Shaping a nanobody against a Helicobacter DUF4406 protein

The target is a DUF4406 domain-containing protein from Helicobacter, or possibly one domain of it. Its sequence is: MMIFVSSPYAAVLSSIKDEAEALSTITSLALDGCKAVVDMGYIPLSPVLAFEGVYNERTQRDCAIGASLEMLKKCDAIYIVRSPYNEYSQGMILEKELATRLNMLIYEGVRNGNTRL

The site is a helical surface. One stretch supplies R61, D62, I65, G66, L69, E70 and K73, and another supplies Q90, I93, L94, E97, L98 and R101, so hydrophobic side chains lie among charged ones.

The binder is a nanobody of 125 residues, which starts as: QVQLVESGGGSVQAGGSLRLSCVASGDTFRIKIMGWFRQAPGKEREGVAALVTGFGLTYYADSVKGRFTVSLDNAKNTVYLQMNSLKPEDTALYYCAAMSSYTTDPLNPSLYSYWGQGTQVTVSA

Here is the predicted structure of the unmutated complex.
Amino acid sequence: MMIFVSSPYAAVLSSIKDEAEALSTITSLALDGCKAVVDMGYIPLSPVLAFEGVYNERTQRDCAIGASLEMLKKCDAIYIVRSPYNEYSQGMILEKELATRLNMLIYEGVRNGNTRL
Amino acid sequence: QVQLVESGGGSVQAGGSLRLSCVASGDTFRIKIMGWFRQAPGKEREGVAALVTGFGLTYYADSVKGRFTVSLDNAKNTVYLQMNSLKPEDTALYYCAAMSSYTTDPLNPSLYSYWGQGTQVTVSA
Repeated sequence: MMIFVSSPYAAVLSSIKDEAEALSTITSLALDGCKAVVDMGYIPLSPVLAFEGVYNERTQRDCAIGASLEMLKKCDAIYIVRSPYNEYSQGMILEKELATRLNMLIYEGVRNGNTRL
Repeated sequence: QVQLVESGGGSVQAGGSLRLSCVASGDTFRIKIMGWFRQAPGKEREGVAALVTGFGLTYYADSVKGRFTVSLDNAKNTVYLQMNSLKPEDTALYYCAAMSSYTTDPLNPSLYSYWGQGTQVTVSA
């Protein structure tokens, strides 16, 4: 199984004033999700890690969102990284809505206690 | 520039059906979401239905769920609103709208940049 790792990006940037700290947090959350998927015995795919340095978030945010949704369609399931930023993350919300519409298995990260939704 | 032209409005008795059409032209490749909105006299414009292009995600106001269906014909750049089981409270001026950004609140009219002229729907008791 290839599992899409859904984690926050723009929501973290808008929530943490220090850009270096925000980017470190973004990367750490994505890596935590990928490691959780590997611990489950599956193949992780993170758009946050794959697109690092590829899209300009100010001018190409919608390209990044669209590309992430296309990537999700190619995966077998979605793993949602639990964080305090989830409720503000439009990308994560759209990813979950598309996964639901596609009847994909949905996992949500509580490390070592992952919940199938 | 995106131009939107609605059609298909009219008068119908309660329980009847209508199909609205909205033809998009211009820079249609920029459109991420298309929506239907309505405004009755003395009321604020409200979201009815929306569709995220390319992904089949659709959204409906609670008052129309199960009765209305939004769909898109990419070949014709045309979004449709199939309205079934119409009620007098569905009477309004119906607008097609489009936006070039993704959102999780696609029934919010303030997020839309492109608007049609509107087509009247009147449902008599």

Residues are numbered sequentially along each chain, without an antibody numbering scheme. Every structure and binding outcome here is computed, and none is measured. Each step mutates the parent sequence, meaning the best design so far, and is compared with it.

The first step changes binder CDR3: S to W at position 100, S to R at 101 and Y to H at 102. S100 grazes target D62, S101 hydrogen-bonds to it, and Y102 bonds to it through the backbone while resting against target D62, I65, G66 and L94. What happens to predicted binding? It falls sharply, and no reliable pose emerges. Two bulky replacements may crowd the loop while histidine covers less surface, but their effects cannot be separated.

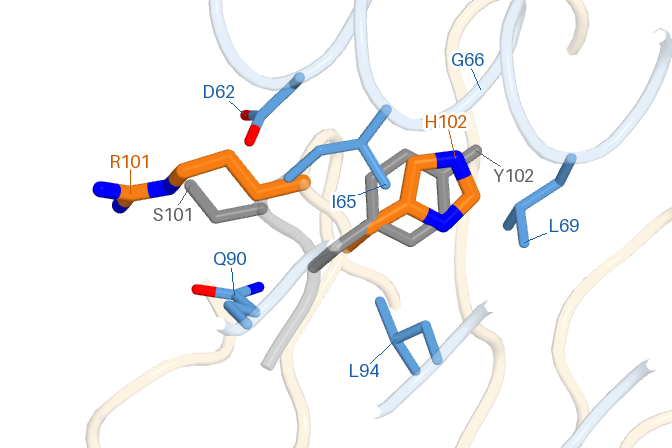
Binder Y to H at 102 and S to R at 101 near target D62, I65, G66 and L94, with old side chains gray, new ones orange and target residues blue. Only one of the repeated predictions is pictured each time, with dashes for its possible hydrogen bonds; the discussion ignores those that don't recur across predictions.

Would L to M at position 57 strengthen the grip, given that this CDR2 leucine lies against target E97, L98 and R101? Yes, predicted binding improves, and the variant becomes the parent sequence. Methionine keeps E97 and L98 but loses R101. Its flexible, unbranched chain may fit more comfortably, although the contacts alone do not explain the gain.

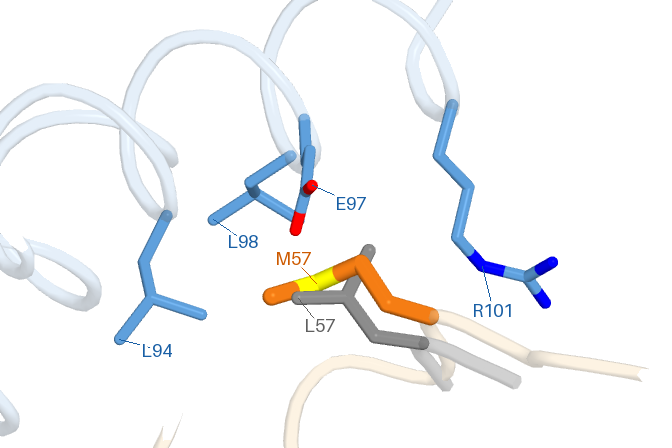
Binder L to M at 57 beside target E97, L98 and R101.

Now take M to L at position 57 with Y to F at 102. Binder M57 touches target E97 and L98, and Y102 covers D62, I65, G66 and L94. How would you summarise the consequence? Predicted binding is reduced. Leucine touches E97 and R101, while phenylalanine keeps the tyrosine's contacts, backbone bond included, and adds L69. Giving up methionine could account for the loss, so the missing hydroxyl cannot be blamed.

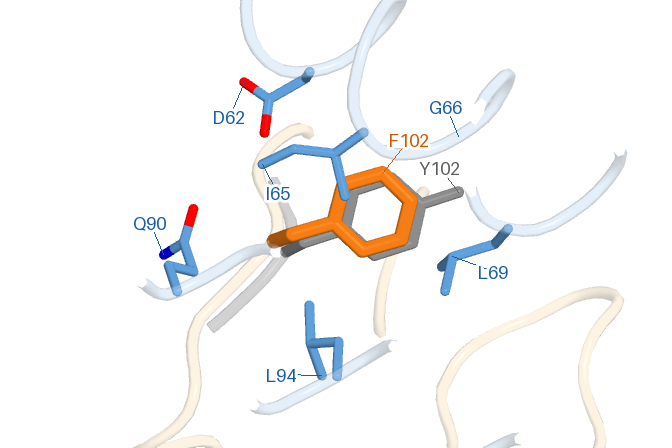
Binder Y to F at 102 among target D62, I65, G66, L69 and L94.

The next step repeats M to L at 57 and Y to F at 102, and adds F to S at position 29, a CDR1 residue with no lasting target contact. What happens to binding? It likely goes down. Binder S29 is also out of contact, L57 meets target E97, L98 and R101, and F102 again adds L69. The serine does not rescue the pair, and the parent sequence stands.

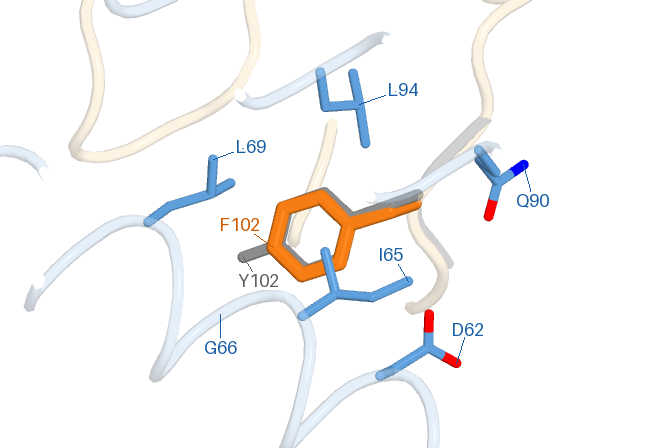
Binder Y to F at 102, from the triple variant, near target D62, I65, L69 and L94.

In CDR2, the backbone of binder G56 hydrogen-bonds to target R101, and Y59 both touches and hydrogen-bonds to target E97. Would G to R at position 56 with Y to K at 59 tighten the grip? No, the modelled grip is far weaker. R56 keeps the backbone bond, but K59 makes no lasting contact, and binder F55 loses target G66. Lysine does not pair with E97 despite their opposite charges, and added positive charge near R101 may be unwelcome.

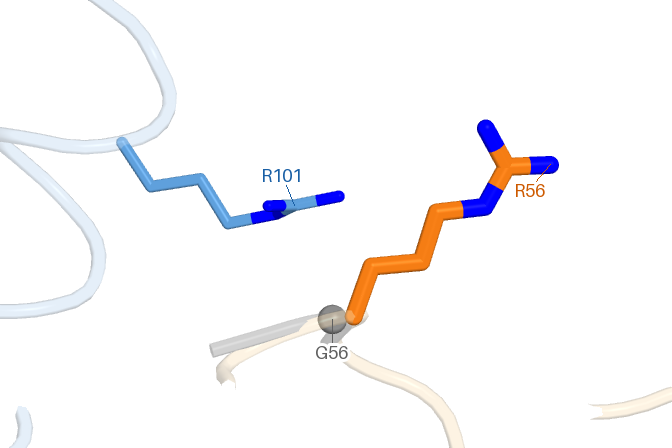
Binder G to R at 56 beside target R101.

Consider T to D at position 58 with T to V at 104. Binder T58 has no steady partner, while T104 sits against target Q90, I93 and L94. What is the consequence in brief? Predicted binding is enhanced, and both mutations join the parent sequence. D58 forms a salt bridge and a backbone hydrogen bond with target R101. V104 keeps the threonine's neighbours and adds a backbone bond to Q90.

Elsewhere, binder M57 gains contact with R101, while G56 loses its bond to R101, Y59 its bond to E97 and Y102 its contact with L94. A carboxylate suits arginine, and swapping a hydroxyl for a methyl suits I93 and L94, so either mutation or both could be responsible.

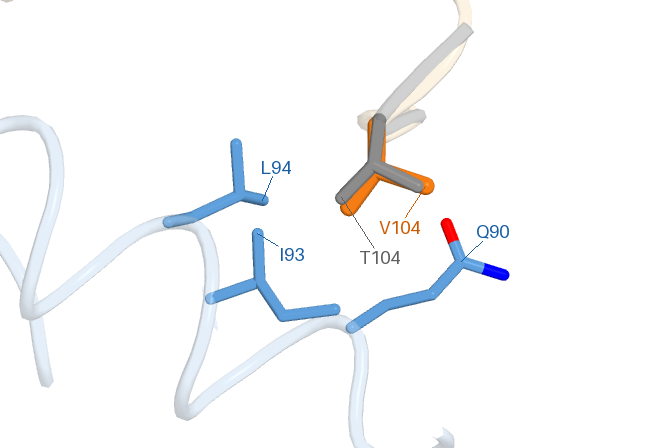
Binder T to V at 104 against target Q90, I93 and L94.

Binder F55, in CDR2, lies against target L69, E70, K73 and L98. What happens with F to R at position 55? Predicted binding drops steeply, leaving no dependable pose. This single mutation shows that the position matters. The ring probably covers the two leucines and the hydrocarbon parts of E70 and K73, a poor place to bury a charge even with a glutamate nearby.

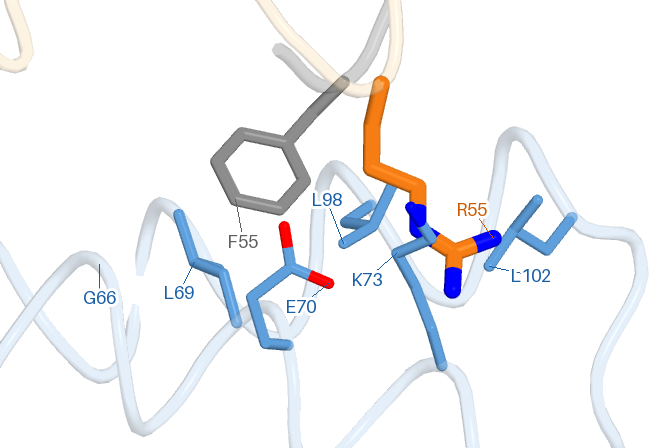
Binder F to R at 55, overlaid on the parent's pose, among target L69, E70, K73 and L98.

Would M to L at position 57 alone strengthen binding, now that the methionine reaches target E97, L98 and R101? No, it weakens the predicted grip. Leucine touches the same residues, and binder Y59 even regains its bond to E97 and Y102 its contact with L94. Methionine is again preferred, presumably for a fit that the contacts do not reveal.

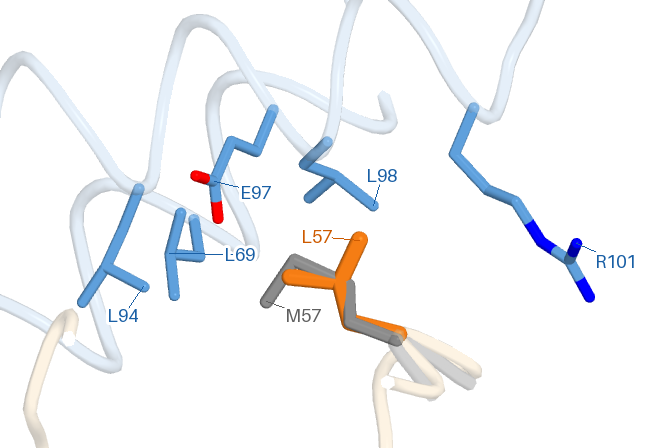
Binder M to L at 57 near target E97, L98 and R101.

Next comes T to G at position 103, where the CDR3 threonine only brushes target Q90 and L94. How does the variant fare? Computed binding is reduced. Glycine brushes just Q90. Binder Y102 regains L94, but S101 loses its hydrogen bond to D62, and V104 loses both its bond to Q90 and its contact with L94. The threonine probably steadies the loop for its neighbours, which flexible glycine does less well.

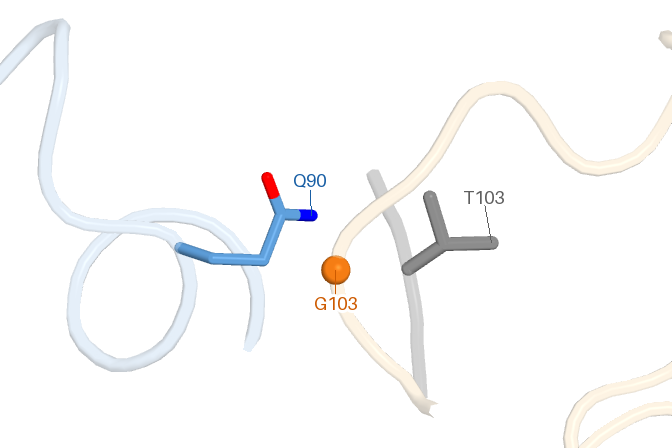
Binder T to G at 103 beside target Q90.

Another step combines F to A at position 55, Y to S at 102 and T to N at 103. Binder F55 covers target L69, E70, K73 and L98, Y102 bonds to D62 and covers I65 and G66, and T103 skims Q90 and L94. What happens to binding? It likely goes far down, and the model cannot place the nanobody with confidence. Removing both rings plausibly strips away much of the buried surface, though no single mutation can be held responsible.

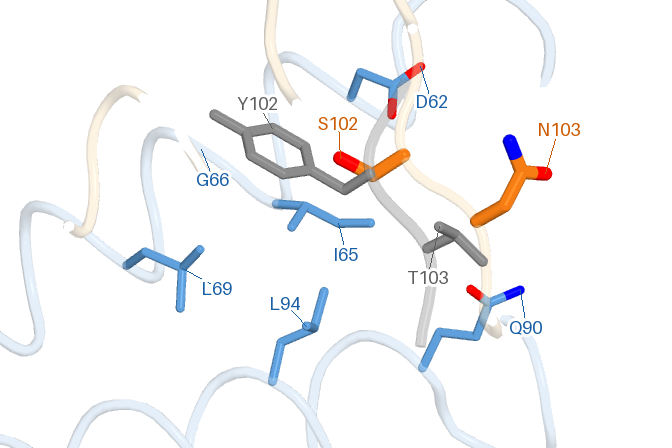
Binder Y to S at 102 and T to N at 103, overlaid on the parent's pose, near target D62, I65, Q90 and L94.

Would G to S at position 56, D to N at 58 and S to R at 100 improve the grip? Binder G56 grazes target R101, D58 holds it by a salt bridge and a backbone bond, and S100 grazes target D62. No, predicted binding weakens. S56 and R100 remain marginal, with no salt bridge from R100 to D62. N58 keeps the backbone bond but loses the charge pair. That loss is a likely cause, and it comes despite a new backbone bond from binder G54 to target K73 and renewed contact between Y102 and L94.

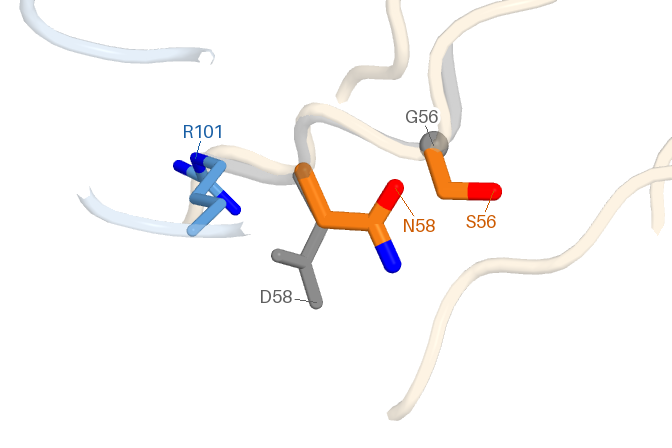
Binder D to N at 58 and G to S at 56 beside target R101.

Now take F to S at position 29 in CDR1, T to I at 53 in CDR2 and D to E at 105 in CDR3. None of these binder residues touches the target consistently. What is the consequence? Predicted binding is enhanced, and all three enter the parent sequence. The new residues make no steady contact either, and binder V104 loses its backbone bond to target Q90. The contacts do not explain the gain, which might arise from loop shape.

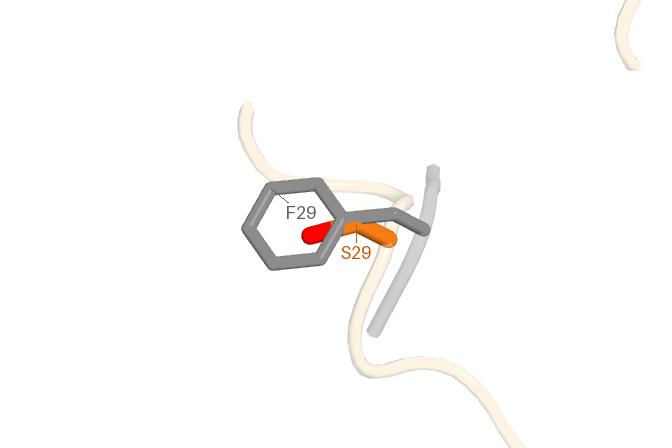
Binder F to S at 29, with no target residue close enough to draw.

What happens with F to E at position 55, D to K at 58 and Y to R at 102? In the parent, binder F55 covers target G66, L69, E70, K73 and L98, D58 pairs with R101, and Y102 covers D62, I65, G66 and L94. Predicted binding falls drastically, with no trustworthy pose. Charges replace both rings on largely nonpolar surface, and lysine would face the like charge of R101. Any of these could be damaging.

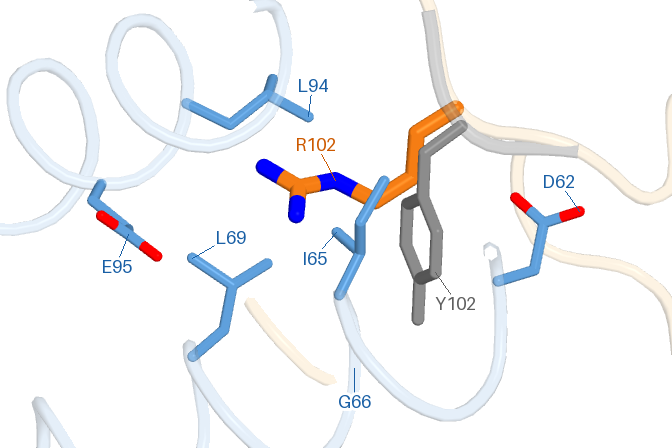
Binder Y to R at 102, overlaid on the parent's pose, near target D62, I65, G66 and L94.

Binder D58 forms the salt bridge to target R101, while Y59 now only skims L94, E97 and R101. Would D to Y at position 58 with Y to N at 59 strengthen binding? No, the computed grip is much weaker. Y58 keeps only the backbone bond to R101, and N59 brushes E97 and R101. As with asparagine at 58, the backbone bond seems insufficient without the charge, although losing the ring at 59 may also contribute.

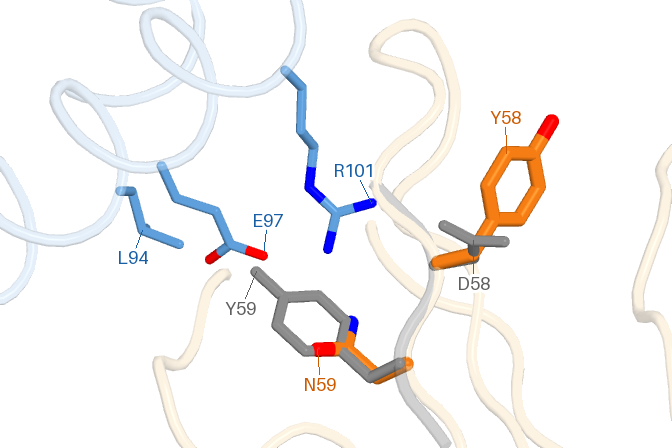
Binder D to Y at 58 and Y to N at 59 near target L94, E97 and R101.

Consider K to S at position 32 with M to R at 57. Binder K32, in CDR1, lightly touches target D62, and M57 rests against E97, L98 and R101. How would you sum up the effect? Predicted binding is greatly reduced, and no convincing pose is found. Arginine would bring charge against L98 and close to R101, while serine may give up a weak attraction to D62. Neither is tested alone.

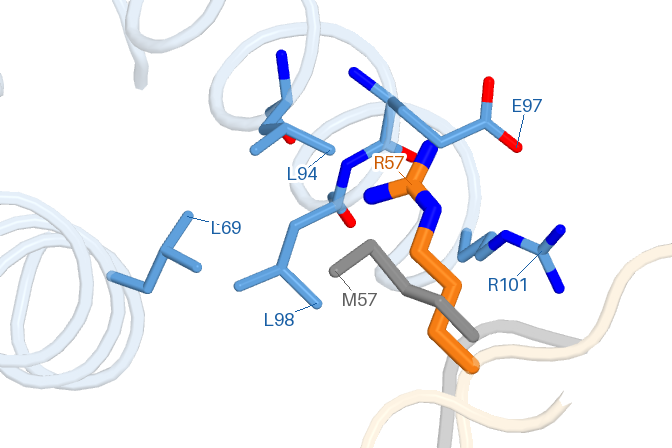
Binder M to R at 57, overlaid on the parent's pose, near target E97, L98 and R101.

Take F to D at position 55, D to N at 58 and Y to F at 102. Binder F55 lies over the patch around target L69 and L98, D58 pairs with R101, and Y102 spans D62 to L94. What happens to binding? It likely goes far down, again without a reliable pose. Earlier variants with N58 or F102 still dock, so suspicion falls on aspartate at 55, where every replacement tried accompanies a lost pose.

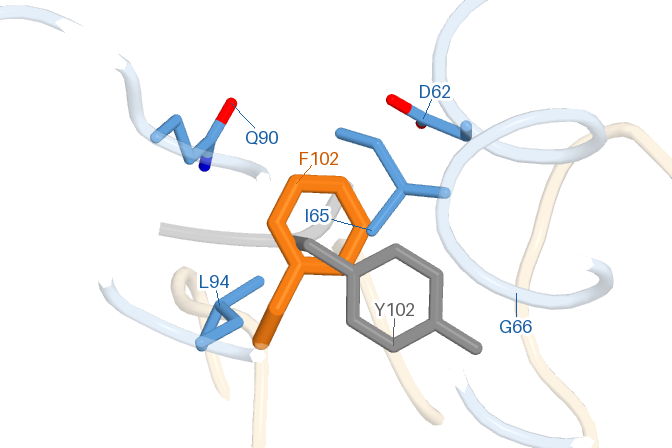
Binder Y to F at 102 near target D62, I65, G66, Q90 and L94.

The best design overall carries F to S at 29, T to I at 53, L to M at 57, T to D at 58, T to V at 104 and D to E at 105. It is predicted to bind far better than the starting nanobody, with a confidently modelled interface. Its sequence is: QVQLVESGGGSVQAGGSLRLSCVASGDTSRIKIMGWFRQAPGKEREGVAALVIGFGMDYYADSVKGRFTVSLDNAKNTVYLQMNSLKPEDTALYYCAAMSSYTVEPLNPSLYSYWGQGTQVTVSA

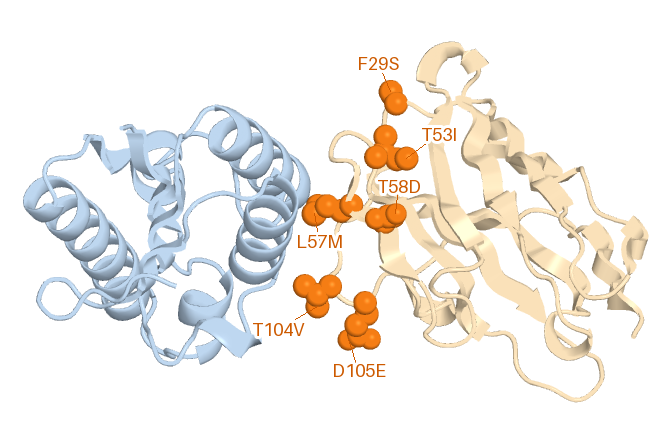
The whole final complex, with the target pale blue, the binder pale orange and side chains that differ from the start as orange spheres.

For this target, the predictions favor hydrophobic cover with polar anchors on either side. In CDR2, they favor phenylalanine at binder position 55 over target L69 and L98, methionine at 57 against E97, L98 and R101, and aspartate at 58 paired with R101. In CDR3, the favored design has S101 and the backbone of Y102 bonding to target D62, the Y102 ring over I65, G66 and L94, threonine at 103 apparently supporting the loop, and valine at 104 against I93 and L94. The evidence is most direct at 55, 57 and 103, where single mutations are compared.

The predictions argue against charged or small residues at 55, leucine at 57 and glycine at 103. Less directly, they disfavor arginine at 57, losing the negative charge at 58, and replacing the tyrosines at 59 or 102. A charge placed near an opposite one does not necessarily pair with it, and extra contacts do not by themselves mean stronger predicted binding.